Student: What is the target?

Tutor: It is a bacterial Rieske domain-containing protein, possibly just one domain of it, and the binder is a nanobody. The structures here are computer models, and every effect on binding is a prediction drawn from them, with nothing measured.

Student: Here is the target sequence: MAGFVPVLTTPELGPGEMREVHAHGRDLLLVNVGQTYYALDARCPDDGTNLAREGRLTGTVLLCPRDDSAFEVRTGERLAPAGRPPLGRYAIRVEENTIAVGPRLS

The starting nanobody is: EVQLVESGGGLVQAGESLRLSCAASGSISSILLVGWYRQPPGKQREGVAAILRSGSTLYAESVKGRFAISKANAKNTVYLQMNSLRPEDTAVYYCKVVRRRSDYWGQGTQVTVSS

Predicted structure:
Amino acid sequence: MAGFVPVLTTPELGPGEMREVHAHGRDLLLVNVGQTYYALDARCPDDGTNLAREGRLTGTVLLCPRDDSAFEVRTGERLAPAGRPPLGRYAIRVEENTIAVGPRLS
Amino acid sequence: EVQLVESGGGLVQAGESLRLSCAASGSISSILLVGWYRQPPGKQREGVAAILRSGSTLYAESVKGRFAISKANAKNTVYLQMNSLRPEDTAVYYCKVVRRRSDYWGQGTQVTVSS
């Protein structure tokens, strides 16, 4: 039974910011886009690059600087290159400024 | 430091085409993405098209099949070909360059599509 694990407070993650968190035994990336929070796998599936440290977020597109991987943060979907795995996406719950990460959605 | 100069905007009739250019100069190594963004009147800036270092392209759904992004080899220039223009494409169009540790925006170029 997967529950929601508190990981950050909303003041700790401002708009356009990303932060690595640990939940459910995994390193995850928390992203704030337009006051909506998303949780994704923190590691690029192609080469293991830590996207929380090295990734570049432009709008809703997350870029891996070591290759041409690009992902849609709202869905985890891979935008480039074709035929490679997406990022896992996880449920988010926000209650009274507490951001919690739930089960994997995709 | 990167400097970006957009050109090619203007006033056109619906159904016509325009080609925007974004010329980059300065310290242009390590570019990850060059993109076009637009800000329609009274609305927030939105992504339109982007080209990655490898040449892979990304498009907003609203422009797929009508717009094409490309880059000129050895000219440090990115183009946005805009075909079948409609009044809702009216906006200030901005070029953006994303590098490993920095982002740069152009000044913007106005595109106005009349019916």
């Amino acid at each position: 039974m997967a529950g929601f694990v508190p990981v950050l407070t909303t003041p700790e993650l401002g708009p356009g910011e990303m932060r690595e968190v640990h939940a459910h035994g995994r390193d995850l990336l928390l992203v704030n886009v337009g006051q909506t929070y998303y949780a994704l796998d923190a590691r690029c599936p192609d080469d293991g690059t830590n996207l929380a440290r090295e990734g570049r977020l432009t709008g809703t597109v997350l870029l891996c600087p070591r290759d041409d991987s690009a992902f849609e943060v709202r869905t985890g979907e891979r935008l480039a290159p074709a035929g490679r795995p997406p990022l896992g996406r996880y449920a988010i719950r926000v209650e009274e400024n507490t951001i919690a990460v739930g089960p994997r959605l995709s | 430091e990167v400097q970006l100069v957009e050109s090619g905007g203007g006033l056109v009739q619906a159904g016509e085409s325009l080609r925007l250019s974004c010329a980059a100069s300065g310290s242009i190594s390590s570019i990850l993405l060059v993109g076009w963004y637009r800000q329609p009147p009274g609305k927030q800036r939105e992504g339109v098209a982007a080209i990655l270092r490898s040449g892979s392209t990304l498009y907003a759904e609203s422009v797929k099949g009508r717009f094409a992004i490309s880059k000129a080899n050895a000219k440090n220039t990115v183009y946005l070909q805009m075909n079948s223009l409609r009044p809702e494409d009216t906006a200030v169009y901005y070029c953006k360059v994303v590098r490993r540790r920095s982002d740069y925006w152009g000044q913007g170029t106005q595109v106005t599509v009349s019916s």

Where do they meet?

Tutor: On a patch of target strands and loops that includes charged R56 and D68, polar T58, and nonpolar L63, P65 and L79. Numbering runs sequentially along each chain, with no antibody scheme. Mutations are always in the binder, and each variant is built on and compared with the baseline, the best design so far.

Student: Binder L58, in CDR2, rests against target L79. What does L58F do?

Tutor: It is predicted to impair binding severely, and no reliable pose emerges. Phenylalanine is still hydrophobic, so its rigid ring may simply be the wrong shape here.

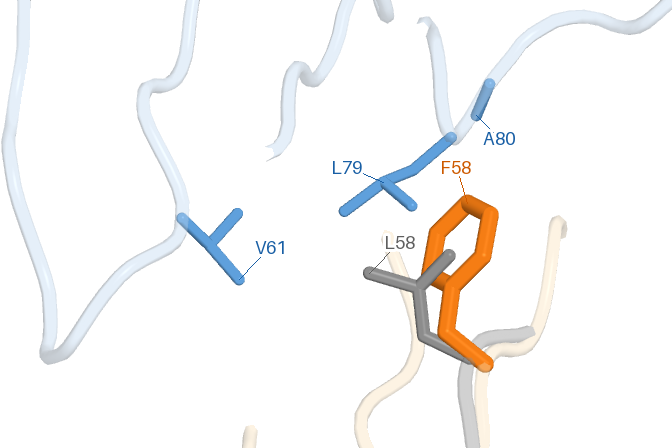
L58F is overlaid on the baseline pose near target V61, L79 and A80, with the old side chain gray, the new one orange and target residues blue. Only one of the repeated predictions is pictured each time, with dashes for its possible hydrogen bonds; the text counts only contacts that most of the models share.

Student: In CDR3, V98 packs against target R56, T58 and L63. How about V98I?

Tutor: Predicted binding hardly changes, so the baseline stays. Isoleucine keeps the same partners, while binder R100 loses touch with target P65. The extra carbon seems tolerated but adds little.

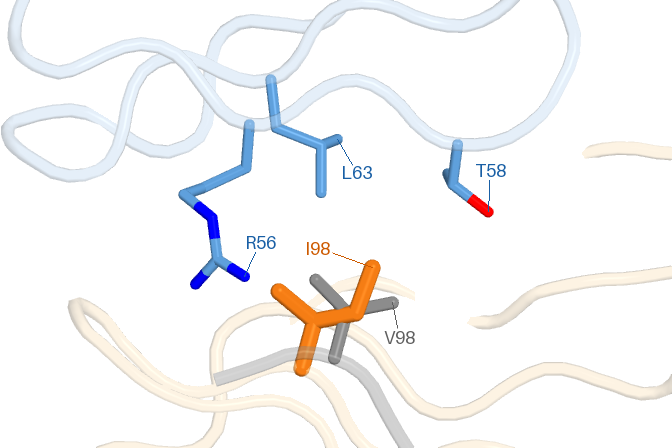
V98I is shown with target R56, T58 and L63.

Student: And L32Q? That CDR1 leucine lies against target R56 and P65.

Tutor: The prediction is a large impairment, with the placement now uncertain. A proline ring and the carbon stem of an arginine probably suit leucine better than a polar amide.

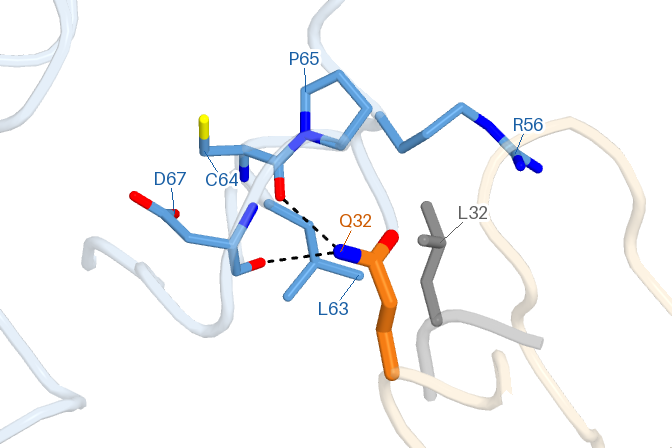
L32Q is shown with target R56, L63 and P65.

Student: What about R53H+L58Y+R99Y? R53 in CDR2 forms a salt bridge with target D68, L58 touches target L79, and the backbone of R99 in CDR3 hydrogen bonds to target R56.

Tutor: Together they are predicted to impair binding greatly, leaving no trustworthy pose. Histidine is shorter than arginine and mostly neutral, and tyrosine at 58 resembles the earlier phenylalanine. Either could matter, but their effects can't be separated.

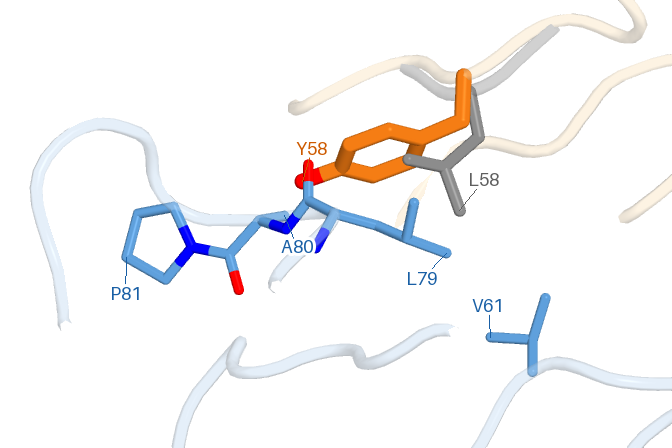
L58Y is overlaid on the baseline pose near target V61, L79 and A80.

Student: R100, in CDR3, hydrogen bonds to target R56 through its backbone, and both packs against target P65 and bonds to its backbone. What happens with R100I?

Tutor: This is predicted to improve binding and becomes the baseline. I100 keeps only the backbone bond to R56, so the contacts don't explain the gain. Removing a positive charge near target R56 and R66 may help.

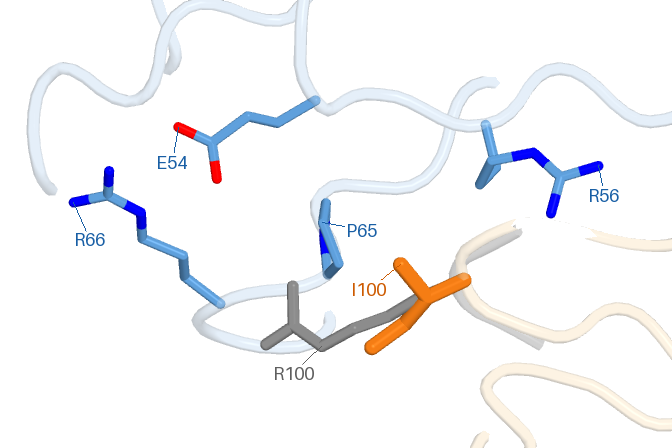
R100I is shown with target R56, P65 and R66.

Student: In this baseline, L32 touches target P65, its CDR1 neighbor L33 touches target L63, and L52 in CDR2 grazes target L63, D68, A70 and A80. How does L32D+L33K+L52G fare?

Tutor: Binding is predicted to be greatly impaired, and the complex can't be placed with confidence. Two leucines become charged and another loses its side chain, which plausibly strips away hydrophobic packing, though no single mutation can be blamed.

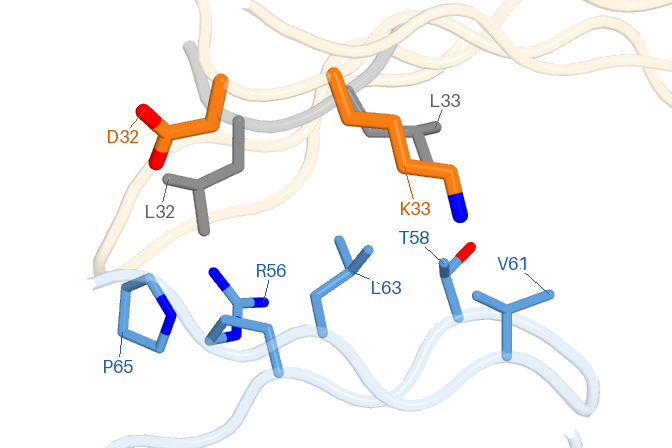
L32D and L33K are overlaid on the baseline pose near target R56, L63 and P65.

Student: And L52V+S54N+R99E? L52 has those light contacts, S54 in CDR2 packs on target D68 with a backbone hydrogen bond, and R99 has its backbone bond to target R56.

Tutor: Predicted binding is about the same, and the mutations aren't kept. V52 settles against target L63 and D68, while N54 packs on D68 without the hydrogen bond. E99 retains the bond to R56, as a backbone contact can despite a charge reversal. Small gains and losses may cancel.

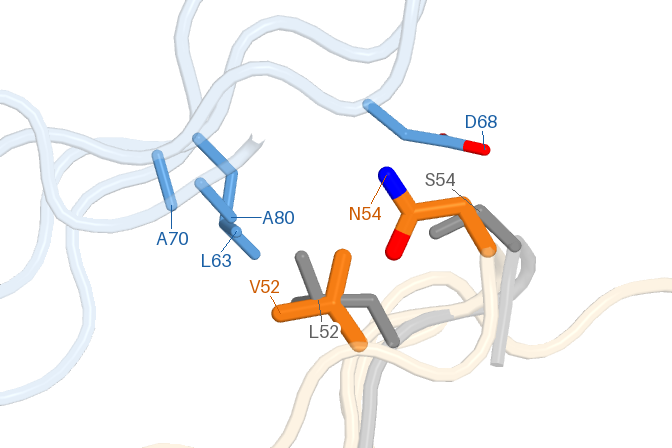
L52V and S54N are shown with target L63, D68, A70 and A80.

Student: Binder S56, in CDR2, only brushes target A80. What does S56D do?

Tutor: The model predicts improved binding, so D56 joins I100 in the baseline. The aspartate now packs against A80. Alanine offers no charge to pair with, so the benefit may come from the longer side chain reaching this loop.

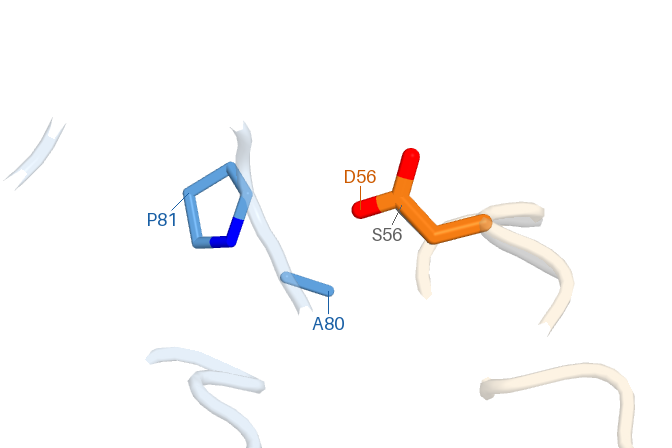
S56D is shown with target A80 and P81.

Student: What of L32V+L58W+I100Y? L32 now contacts target R56 and P65, L58 contacts target V61 and L79, and I100 has the backbone bond to target R56.

Tutor: A large impairment is predicted, with no dependable pose. Another aromatic at 58 fits the suspicion of crowding, but the shorter side chain at 32 or the ring at 100 could also contribute.

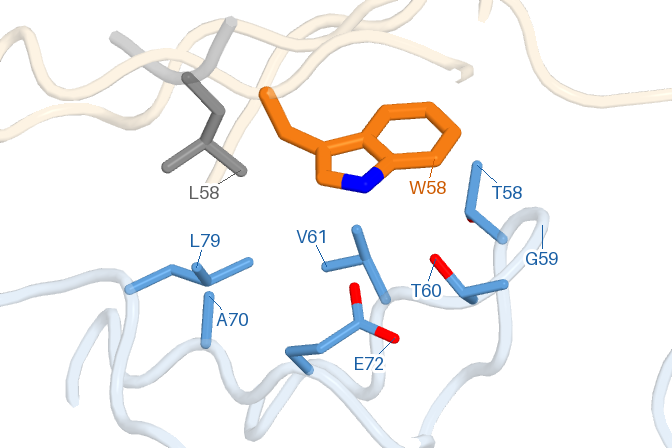
L58W is shown with target T58, V61 and L79.

Student: How about L58V+K96R+D103H? L58 sits against target V61 and L79. In CDR3, K96 hydrogen bonds to target T58, and D103 forms a salt bridge with target R56.

Tutor: These are predicted to impair binding sharply, and the docking becomes uncertain. Valine has less reach, arginine has a bulkier tip than lysine, and histidine lacks the negative charge for the salt bridge. Any of those could be responsible.

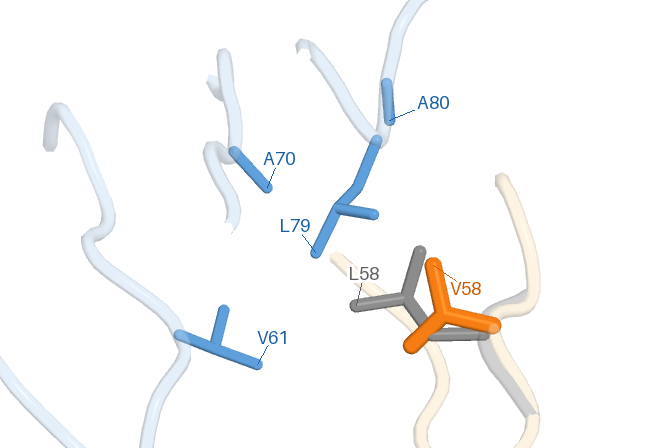
L58V is overlaid on the baseline pose near target V61, A70 and L79.

Student: And L32V+S54Q+S102G? L32 leans on target R56 and P65, S54 on target D68, and S102 in CDR3 just skims target R56.

Tutor: For this set the prediction is much impaired binding, without a convincing pose. L32V appears again, perhaps too short to keep leucine's packing. It is never tested alone, though, and glycine could also loosen CDR3.

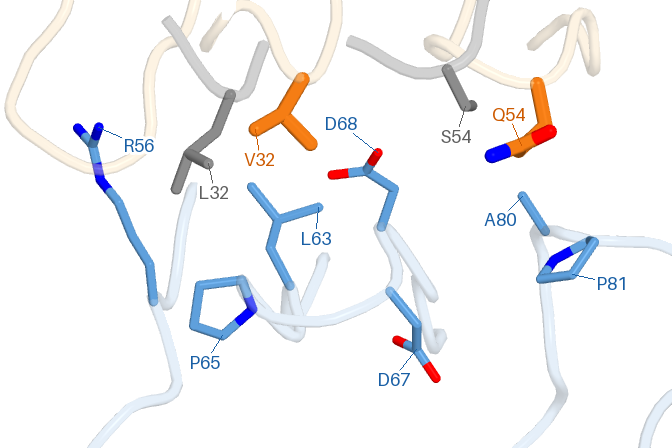
L32V and S54Q are shown with target R56, P65 and D68.

Student: L52 still only grazes target L63, D68, A70 and A80. What does L52F do?

Tutor: It is predicted to impair binding and isn't kept. The ring packs against target V61, L63, A70, L79 and A80, and binder L32, D56 and I100 pick up target L63, P81 and P65, respectively. However, binder Y37, in the framework, loses its hydrogen bond to target T58, and L58 loses target V61. The ring may fill its space at the cost of shifting other contacts.

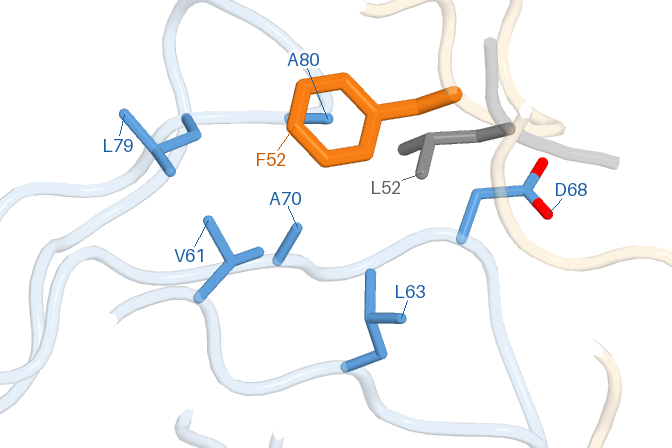
L52F is shown with target V61, L63, A70, L79 and A80.

Student: R101, in CDR3, has only a glancing contact with target R56. What about R101Y?

Tutor: Binding is predicted to be essentially unchanged, and the baseline stands. Tyrosine scarcely meets R56 either, suggesting that this side chain matters little to the interface.

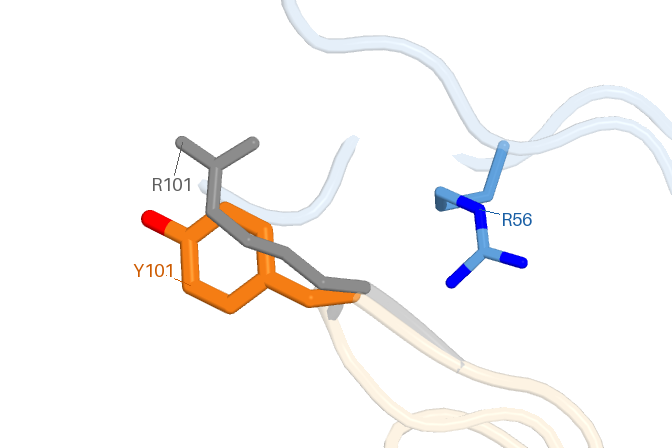
R101Y is shown with target R56.

Student: How does L33M+R53H+D56L fare? L33 touches target L63, and D56 touches target A80. R53 packs and forms a salt bridge with target D68, and hydrogen bonds to the backbone of target P65.

Tutor: It is predicted to impair binding heavily, and no clear pose is found. Histidine probably can't reproduce arginine's charge and reach, but the variant also undoes the favorable D56 and alters L33, so the cause is unresolved.

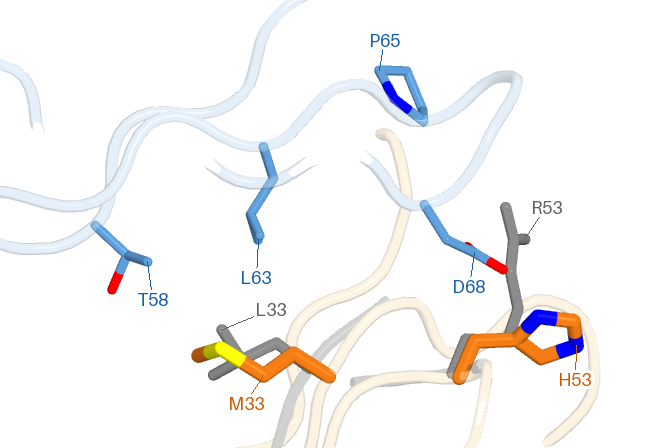
L33M and R53H are shown with target L63, P65 and D68.

Student: And I31V+L52F+R99D? I31 in CDR1 has no steady target contact, L52 lightly touches target L63, D68, A70 and A80, and R99 bonds to target R56 through its backbone.

Tutor: The combination is predicted to improve binding, and all three enter the baseline. F52 packs against target L63, A70, L79 and A80. D99 keeps the backbone bond, and V31 still has no steady partner. Binder L32 gains target L63, while D56 gains target P81 and a hydrogen bond to the backbone of target A82. The Y37 bond and the contact of L58 with target V61 are lost again.

Since L52F alone is unfavorable, its companions evidently matter. An acid at 99 might suit target R56, but no salt bridge appears, and R99E shows no net gain in its own combination. The credit belongs to the set.

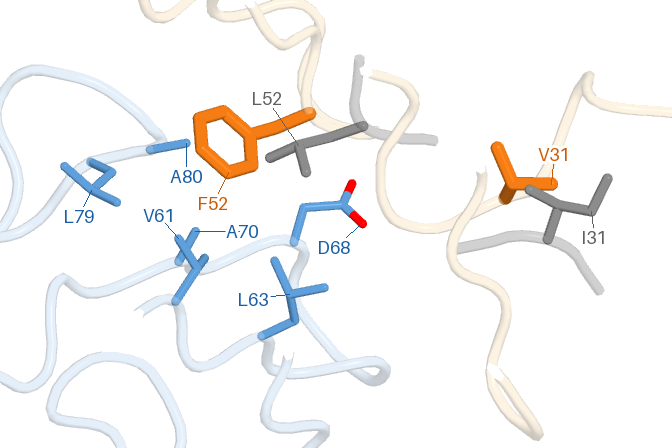
L52F and I31V are shown with target L63, A70, L79 and A80.

Student: What about R53P+D99G+D103K? R53 holds target D68 and P65, and D99 has the backbone bond to target R56. D103 has its salt bridge to R56 and now a hydrogen bond to target T58.

Tutor: Predicted binding is greatly impaired, and the pose is unresolved. Neither salt bridge can survive these substitutions, and lysine would put a positive charge by R56. Proline and glycine may also reshape the loops.

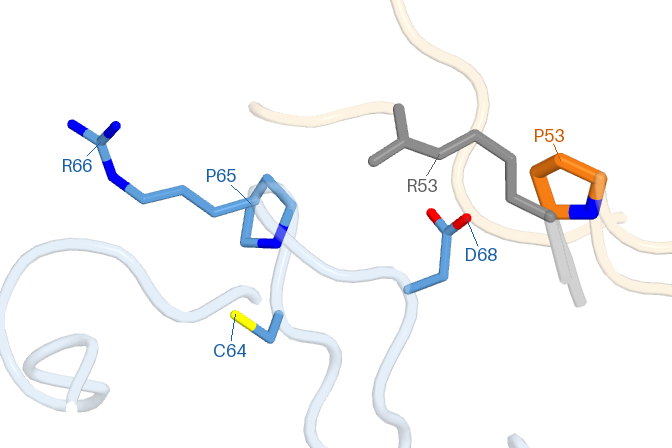
R53P is overlaid on the baseline pose near target P65, R66 and D68.

Student: V98 now packs against target T58 and L63. What does V98P do?

Tutor: That one mutation is predicted to impair binding drastically, with no credible pose. Because isoleucine is tolerated here on an earlier baseline, the likely problem is the backbone: proline restricts its angles and removes its amide hydrogen.

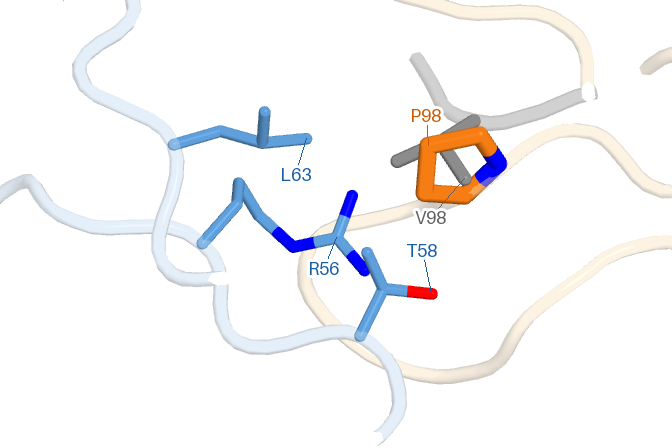
V98P is overlaid on the baseline pose near target R56, T58 and L63.

Student: And R53Y+I100W+D103E? R53 engages target D68 and P65, I100 now rests on P65, and D103 engages target R56 and T58.

Tutor: The predicted impairment is large, and the arrangement can't be pinned down. Tyrosine can't form the salt bridge, tryptophan may be too bulky, and glutamate moves its charge farther out. Their separate costs are unknown.

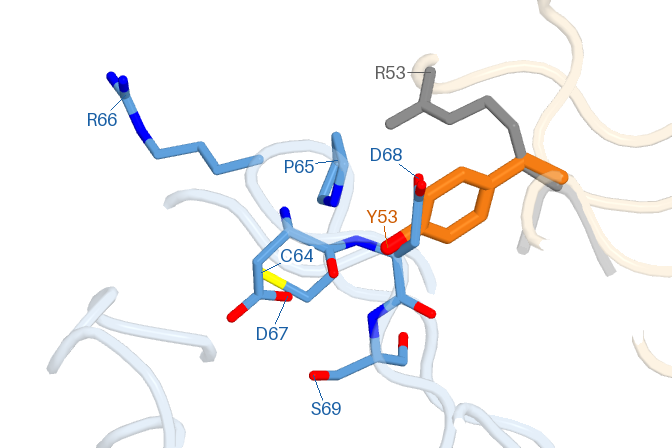
R53Y is overlaid on the baseline pose near target P65, R66 and D68.

Student: S102 now makes a backbone hydrogen bond to target R56. How about S102Y?

Tutor: No real change in binding is predicted, so serine stays. Y102 only brushes R56, and binder D56 loses its bond to target A82. Neither hydrogen bond seems essential.

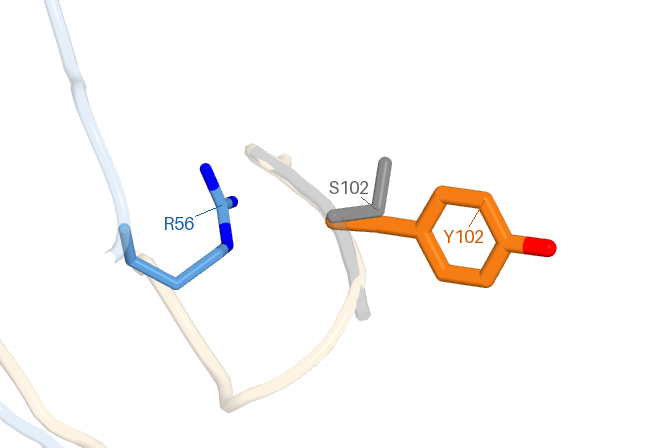
S102Y is shown with target R56.

Student: Which design is best overall?

Tutor: The one carrying I31V+L52F+S56D+R99D+R100I. It is predicted to improve binding greatly over the start, and its interface is modelled with confidence.

Its sequence is: EVQLVESGGGLVQAGESLRLSCAASGSISSVLLVGWYRQPPGKQREGVAAIFRSGDTLYAESVKGRFAISKANAKNTVYLQMNSLRPEDTAVYYCKVVDIRSDYWGQGTQVTVSS

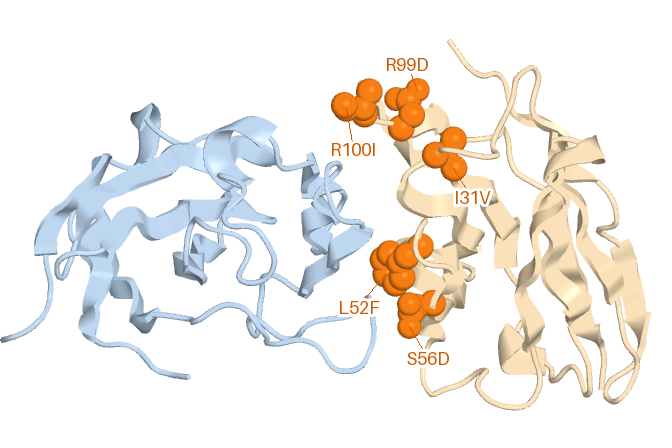
The whole final complex is shown with the target pale blue, the binder pale orange, and side chains that differ from the start as orange spheres.

Student: So what does this target want from a binder?

Tutor: The predictions favor hydrophobic side chains of the right shape over target L63, P65 and L79: leucines at binder 32, 33 and 58, valine or isoleucine at 98, and isoleucine rather than arginine at 100. Phenylalanine at 52 is favored only alongside I31V+R99D.

Around that core, they favor aspartate at binder 56 against the target loop from A80 to A82, binder R53 paired with target D68, binder D103 with target R56, and binder K96 with target T58. The case for L33, R53, K96 and D103 rests on contacts and combined mutations only. Binder 99 and 102 bond to target R56 through the backbone and, like 101, appear more tolerant.

The clearest things to avoid are glutamine at binder 32, phenylalanine at 58 and proline at 98. More tentatively, the predictions disfavor other replacements of those two leucines, large rings at 100, and disturbing either salt bridge.